# Mutating a nanobody against a bacterial ABM domain-containing protein

The target is an ABM domain-containing protein from bacteria.

Target sequence: MSTPLTLIATITAAPGHAEALERELRALVAPSRAEAGCLQYDLHQDRHDSHLFYMIEQWRDDAALERHQNTEHFLRFSRGNEALLQNVKIDQLYRLA

Starting nanobody, numbered sequentially along its chain: QVQLQESGGGLVQPGGSLRLSCAASGFTSKTIFEYWVRQAPEKGLEWVSVIGGKGGSTYYADSVKGRFTVSRDNAKNTLYLQMNSLKPEDAAQYYCAKGLLDRDGYLKSVRGQGTQVTVSS

In silico complex, binder last:
Amino acid sequence: MSTPLTLIATITAAPGHAEALERELRALVAPSRAEAGCLQYDLHQDRHDSHLFYMIEQWRDDAALERHQNTEHFLRFSRGNEALLQNVKIDQLYRLA
Amino acid sequence: QVQLQESGGGLVQPGGSLRLSCAASGFTSKTIFEYWVRQAPEKGLEWVSVIGGKGGSTYYADSVKGRFTVSRDNAKNTLYLQMNSLKPEDAAQYYCAKGLLDRDGYLKSVRGQGTQVTVSS
């Protein structure tokens, strides 16, 4: 009995790095969507703050999210982008309706 | 509060080997990934390798690929960097670091004090 989870990553670019961060985030989309446990992986930019991005994700279960966080594309992003990032907040949610 | 302590640095001849260790203590946060970086006196911080939090995929900088191996002993909560075929350009202060998800949902980076690697010619 697995329950899908929704994950919202709120990702703020360091000053002056919004375009570089967007390119790196876009590069994550196709490989992440190709993972068997990925139900949704959609990149968004805030309508008013060009440095603020949201990755809205759904994963089949906790194990799928864990596998995602151990993929080459996830780790490649993580190792290369600390200088582009001001802040990353992860919210994990149950869908109620 | 997580504290990281690197060890295993020292003086080695070109072509030699060293094994660095990174012991974690005071652990309460979830580890998402772990990595090694280094800093030589005349250079900025250089990323070396990364490993996923459960020992998934590993990834290396081109400058060390084939010579260095990152690994983790989950029972000892210790990260390792095996460095073979060392070159003078590998001389640096080496730091281990963790990407941690805190209880409020923020991803934080924690880095140790470093261990010195010197390659004598």

None of these binders has been made or assayed, so every structure and binding effect described here is a prediction.

## CDR2 and CDR3 against the target's helices

The first mutant carries G52→H and K54→H, both in the nanobody's CDR2. G52 only grazes target N70 and L75, while K54 rests against target E66. The pair comes out far behind the starting design in the prediction. It has no reliable placement on the target, so there are no new contacts to interpret. One possibility is that a histidine ring cannot fit where glycine had no side chain. The starting sequence remains the working design.

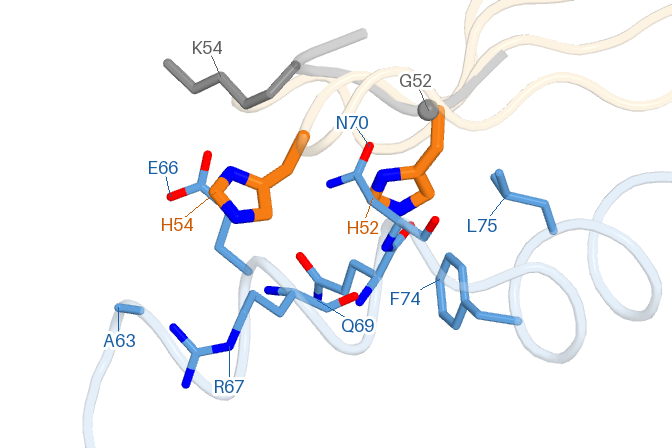
G52→H and K54→H laid onto the earlier pose near target E66, N70 and L75, with old side chains gray, new ones orange and target residues blue. Throughout, dashed lines are the polar contacts of just the one model drawn; a bond that most other predictions lack is treated as absent in the text.

Next, K54→H is paired with L107→W in CDR3. K54 lies against target E66, and L107 both touches target V88 and shares a main-chain hydrogen bond with it. The predicted effect is positive, and both mutations enter the working design. H54 only brushes target E66, but W107 keeps the V88 contacts and reaches target F74, while binder F33 gains contact with target L75. Extra hydrophobic packing may help, though neither mutation can be credited alone.

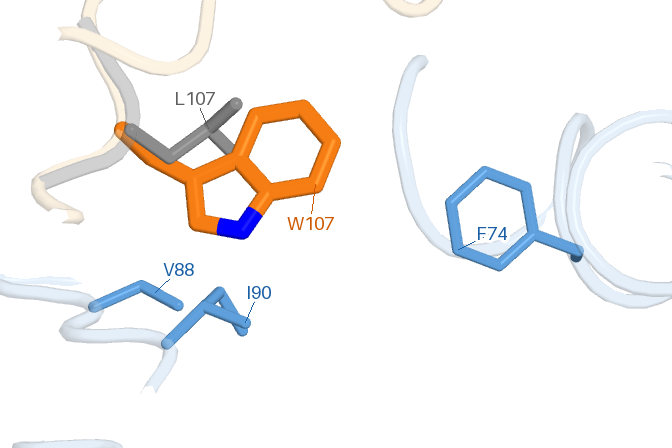
L107→W beside target F74, V88 and I90.

S57→M changes a CDR2 serine that lies against target N70 and hydrogen-bonds to it through its own backbone. Predicted binding is essentially unchanged, and serine stays. Methionine makes the same contacts, probably because a backbone bond need not depend on the side chain.

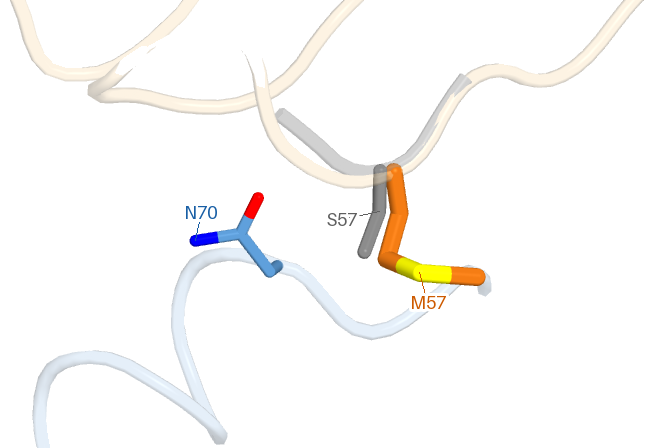
S57→M next to target N70.

Another mutant combines G53→A in CDR2 with S109→T in CDR3. G53 skims target N70, and S109 hydrogen-bonds to target E82. It comes out level with the working design in the prediction and is not kept. A53 lightly touches target E66 and N70, while T109 trades the hydrogen bond for packing against E82. An added methyl group seems tolerable at both sites.

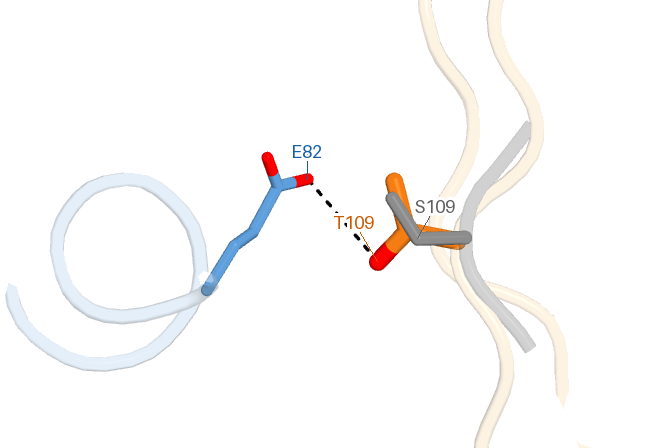
S109→T next to target E82.

G52→W and G53→N replace adjacent glycines. Both lie at the edge of contact with target N70, and G52 also grazes target L75. The predicted effect is strongly negative, and no credible binding pose emerges. Glycine takes little room and permits unusual backbone angles, so the larger residues may crowd the interface or distort CDR2.

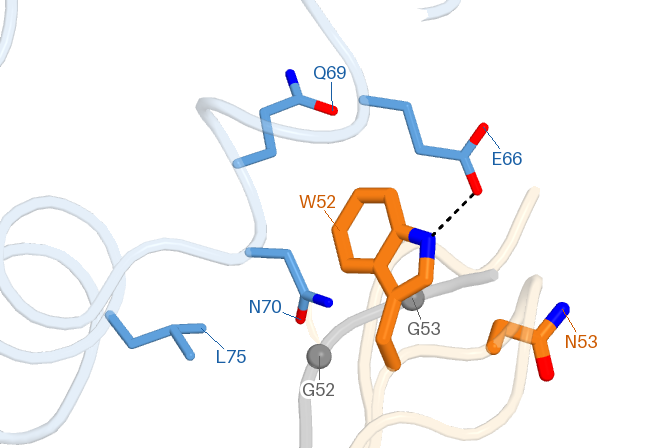
G52→W and G53→N near target E66, Q69, N70 and L75.

Y59→N in CDR2 is tried with S109→N. Y59 hydrogen-bonds to the backbone of target N70 and E72 and lies across target T71, E72 and L75, while S109 bonds to target E82. This mutant falls far behind in the prediction. N109 still bonds to E82 and also packs against it, but N59 retains only a faint contact with target N70. Loss of the tyrosine's broad ring and hydroxyl is the likelier cause, although the mutations are not separated.

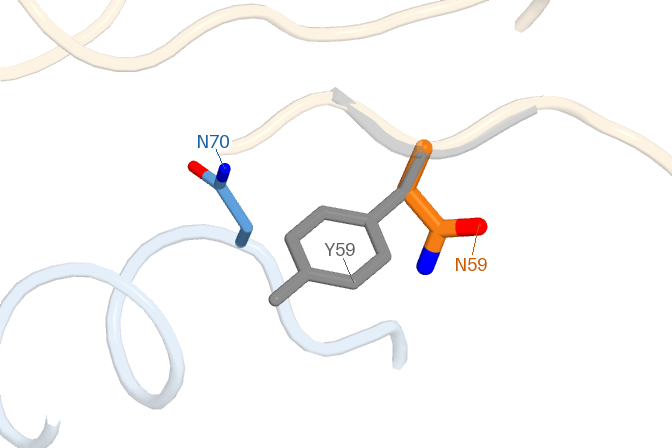
Y59→N near target N70, with the old binder laid onto the new pose.

G55→L puts a side chain on a CDR2 glycine that only just reaches target N70. It comes out ahead in the prediction and joins H54 and W107 in the working design. L55 settles against target E66, R67 and N70, and its backbone hydrogen-bonds to E66. Backbone bonds also appear from binder H54 to target E66 and from binder G56 to target N70. Charged and polar side chains have carbon stems that leucine can lean on, and that packing may seat the loop more closely on the helix.

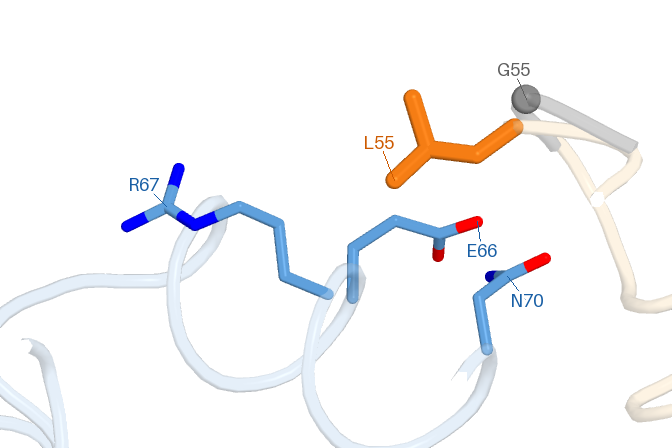
G55→L beside target E66, R67 and N70.

## The target's strand and the helix face around L75

In CDR3, Y106→V shortens a residue that lies over target strand residues N87 and K89. The predicted effect is neutral, so tyrosine is retained. Valine keeps the K89 contact and gives up N87, which suggests that touching N87 adds little.

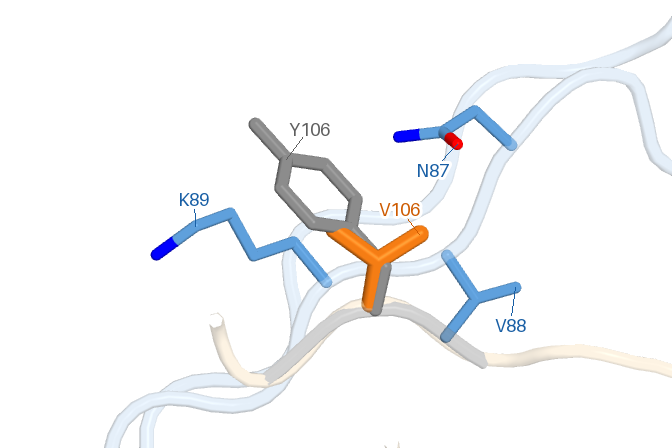
Y106→V beside target N87, V88 and K89.

G52→M, made alone, replaces the glycine that grazes target N70 and L75. The mutant comes out far behind in the prediction, with no dependable pose. Histidine, tryptophan and now flexible methionine have all accompanied large losses here, and this time no second mutation shares the blame. The position probably needs glycine's small size or backbone freedom.

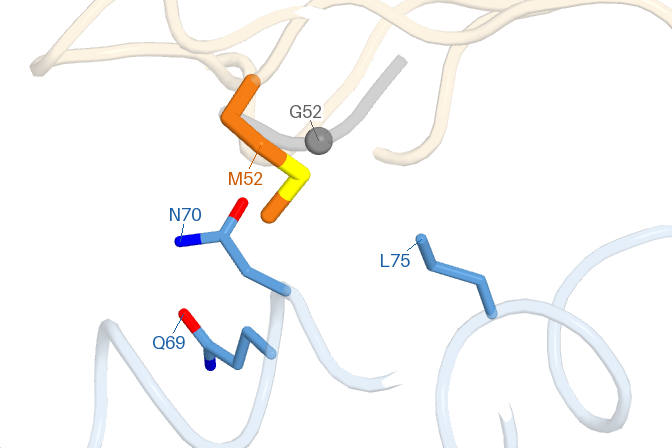
G52→M near target Q69, N70 and L75.

V50→W enlarges a CDR2 residue that sits against target L75. Its predicted effect is large and negative. Tryptophan touches target L75 and R79, but binder F33 loses contact with R79 and binder S109 loses its hydrogen bond to target E82. The bulky ring seems to make its contacts at the expense of the surrounding fit.

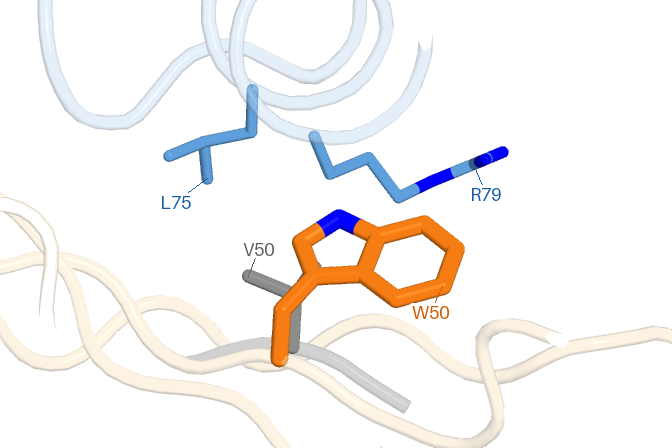
V50→W beside target L75 and R79.

G53→R and Y59→R bring arginines into CDR2. G53 brushes target E66 and N70, and Y59 bonds to the target backbone while covering T71, E72 and L75. The prediction puts this mutant far behind. R53 makes a backbone bond to target E66, but R59 merely leans on target N70. The nanobody shifts, gaining some contacts while its I32 leaves target F74 and its F33 leaves target S78 and R79. Even near acidic target residues, positive charge does not appear to replace the tyrosine's fit, though R53 may also contribute.

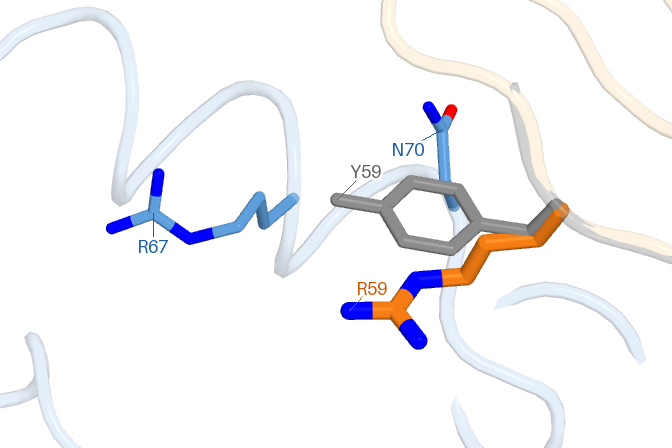
Y59→R near target R67 and N70, with the old binder laid onto the new pose.

Y106→R and S109→Q both alter CDR3, where Y106 covers target N87 and K89 and S109 bonds to target E82. The predicted effect is sharply negative, and the mutant cannot be placed with confidence. Arginine might be repelled by target K89, or glutamine might be too long for its site, but no contacts are available to decide.

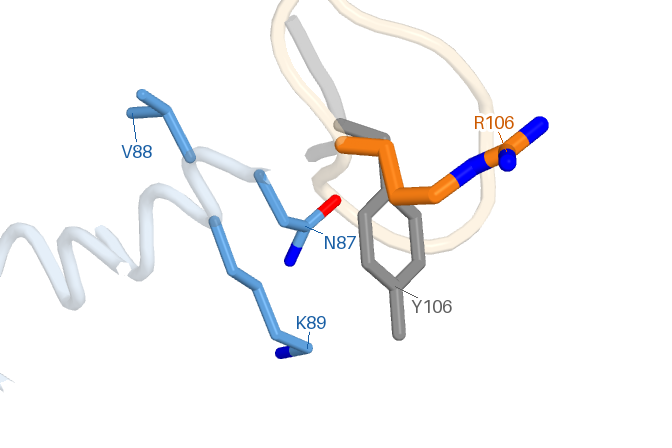
Y106→R near target N87, V88 and K89.

S57→H comes with G105→L. S57 touches and bonds to target N70, while G105 in CDR3 pairs its backbone with that of target I90. Together they land far behind in the prediction, without a trustworthy pose. Since position 57 accepted methionine, suspicion leans toward leucine crowding the strand pairing, although histidine is not cleared.

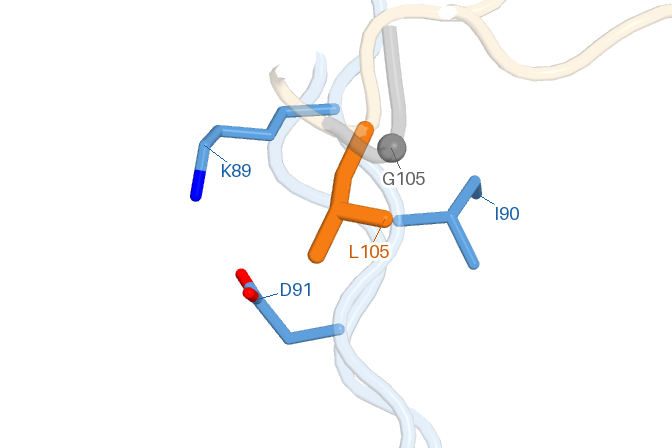
G105→L near target K89, I90 and D91.

G105→L is then combined with L55→V. G105 bonds to the backbone of target I90, and L55 spans target E66, R67 and N70. The predicted effect is heavily negative. V55 keeps its bond and packing with E66 but exchanges R67 and N70 for target A63. L105 preserves the I90 bond and touches target K89, while binder Y35 loses target R79. Valine's shorter reach may matter, and so may G105→L, which is common to this mutant and the previous one.

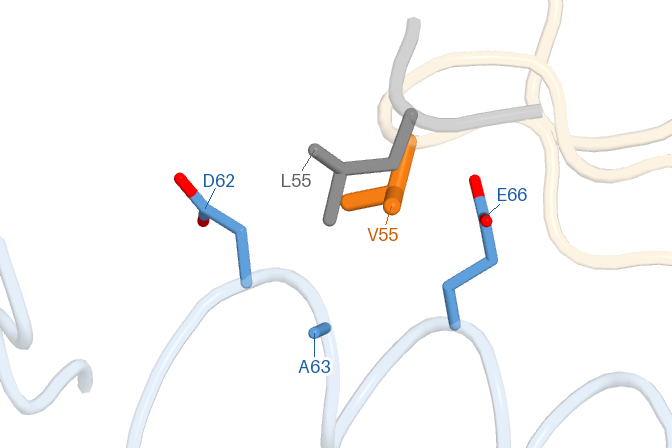
L55→V near target D62, A63 and E66, with the old binder laid onto the new pose.

## CDR3 and the binder's aromatic contacts

D104→Q removes a negative charge from a CDR3 position in slight contact with target K89. The prediction shows no real change, and aspartate stays. Q104 gains a backbone hydrogen bond to K89 while binder S109 loses its bond to target E82, so the changes may offset each other.

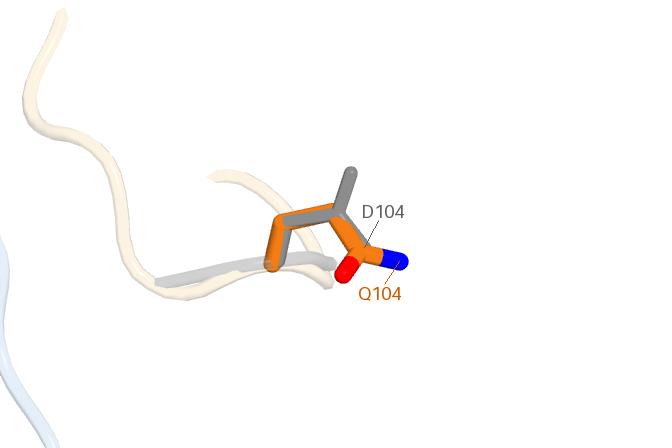
D104→Q, with no target residue close enough to be drawn.

Y59→N is now paired with W107→M. Y59 bonds to the backbone of target N70 and E72 and covers the adjoining surface. In the current working design, W107 touches target S78 and V88 and bonds to the V88 backbone. The mutant comes out far behind in the prediction. M107 holds on to V88, while N59 keeps only the bond to N70. The pose moves, drawing binder I32 off target F74 and binder F33 off target S78 and R79. Every mutant lacking Y59 has fared badly, which suggests that its ring helps position the nanobody, though it has never been changed alone.

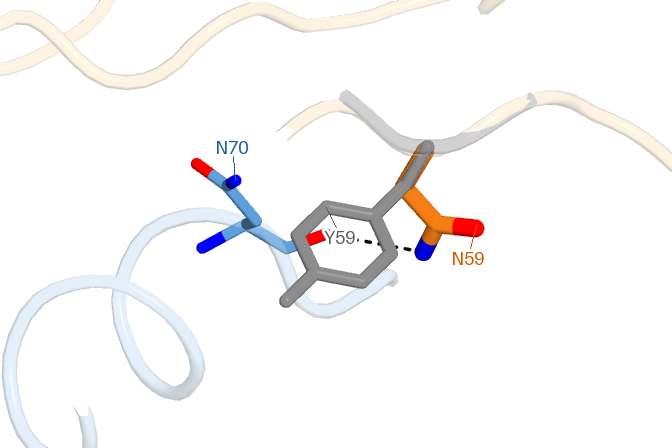
Y59→N beside target N70, with the old binder superimposed on the new pose.

W107→L restores the original leucine, here together with S109→T. W107 contacts target S78 and V88, and S109 hydrogen-bonds to target E82. The predicted effect is positive, and the working design takes both mutations. L107 keeps the packing and backbone bond with V88, T109 rests against E82, and binder F33 loses target R79. These contacts do not readily explain the gain. Both tryptophan and leucine at 107 have now been part of an improvement, and T109 was earlier part of a neutral pair, so their value may depend on the accompanying residues.

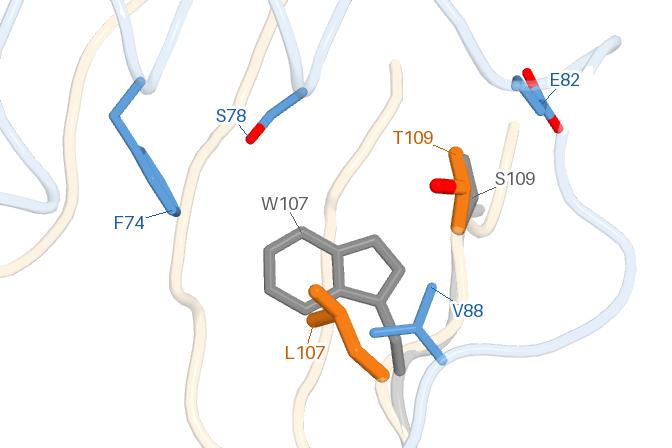
W107→L and S109→T among target F74, S78, E82 and V88.

Y106→W widens the ring that lies on target N87 and K89. It comes out behind in the prediction. Tryptophan adds contact with target V88, but over in CDR2, H54 and L55 lose their backbone bonds to target E66, with H54 packing there instead. A larger ring on the strand may disturb how the other loop sits on the helix.

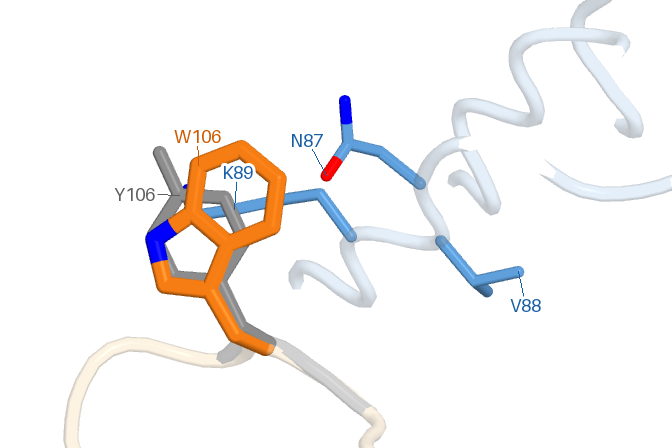
Y106→W beside target N87, V88 and K89.

F33→A in CDR1 and S57→G in CDR2 both trim side chains. F33 presses on target L75 and S78, and S57 touches and bonds to target N70. The predicted effect is strongly negative. A33 scarcely reaches L75, and G57 only skims N70 and L75. Binder H54 and L55 also lose their backbone bonds to target E66, although H54 gains packing and a side-chain bond there. Lost aromatic packing and a looser CDR2 could both contribute.

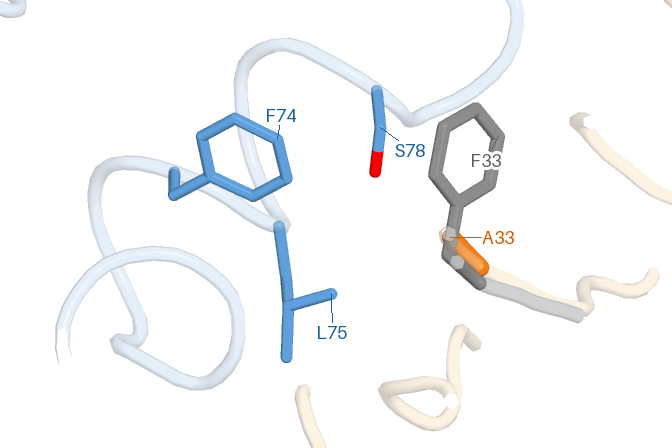
F33→A near target F74, L75 and S78.

## The whole interface

The best design carries K54→H, G55→L and S109→T, with position 107 back at leucine. It comes out far ahead of the starting nanobody in the prediction, and its interface is modelled with confidence.

Final sequence: QVQLQESGGGLVQPGGSLRLSCAASGFTSKTIFEYWVRQAPEKGLEWVSVIGGHLGSTYYADSVKGRFTVSRDNAKNTLYLQMNSLKPEDAAQYYCAKGLLDRDGYLKTVRGQGTQVTVSS

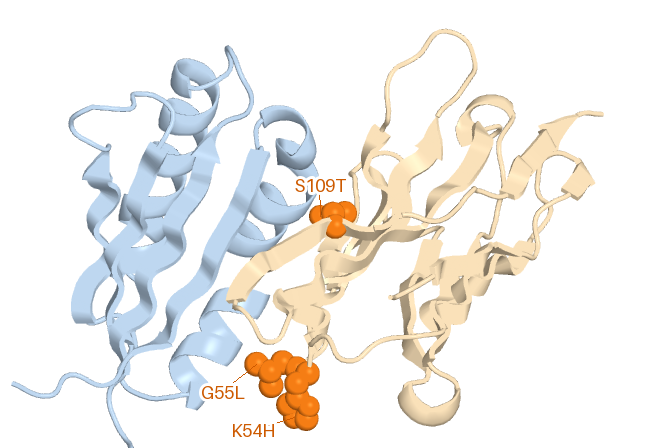
The final complex, with the target pale blue, the binder pale orange and the side chains from K54→H, G55→L and S109→T as orange spheres.

The predictions favor a CDR2 that lies close to target E66 and N70 and bonds to them through the backbone of binder residues 54 to 57. Leucine at binder position 55 is the only mutation that improves predicted binding by itself. Nearby, the binder does best with glycine at 52 and tyrosine at 59. The target's helical face from F74 to R79 is covered by binder I32, F33, Y35, W47 and V50, where the results favor a compact hydrophobic residue at 50 and, less certainly, an aromatic ring at 33.

Along the target's strand, binder G105 and L107 pair with the backbone of I90 and V88, and binder L101 packs against I90. The predictions accept leucine or tryptophan at binder position 107, tyrosine or valine at 106, and a small hydroxyl-bearing residue at 109, near the salt bridge from binder R111 to target E82. They argue against bulk at binder position 52 and tryptophan at 50 or 106. On the weaker evidence of paired mutations, they also discourage replacing binder Y59 or G105 and trimming F33.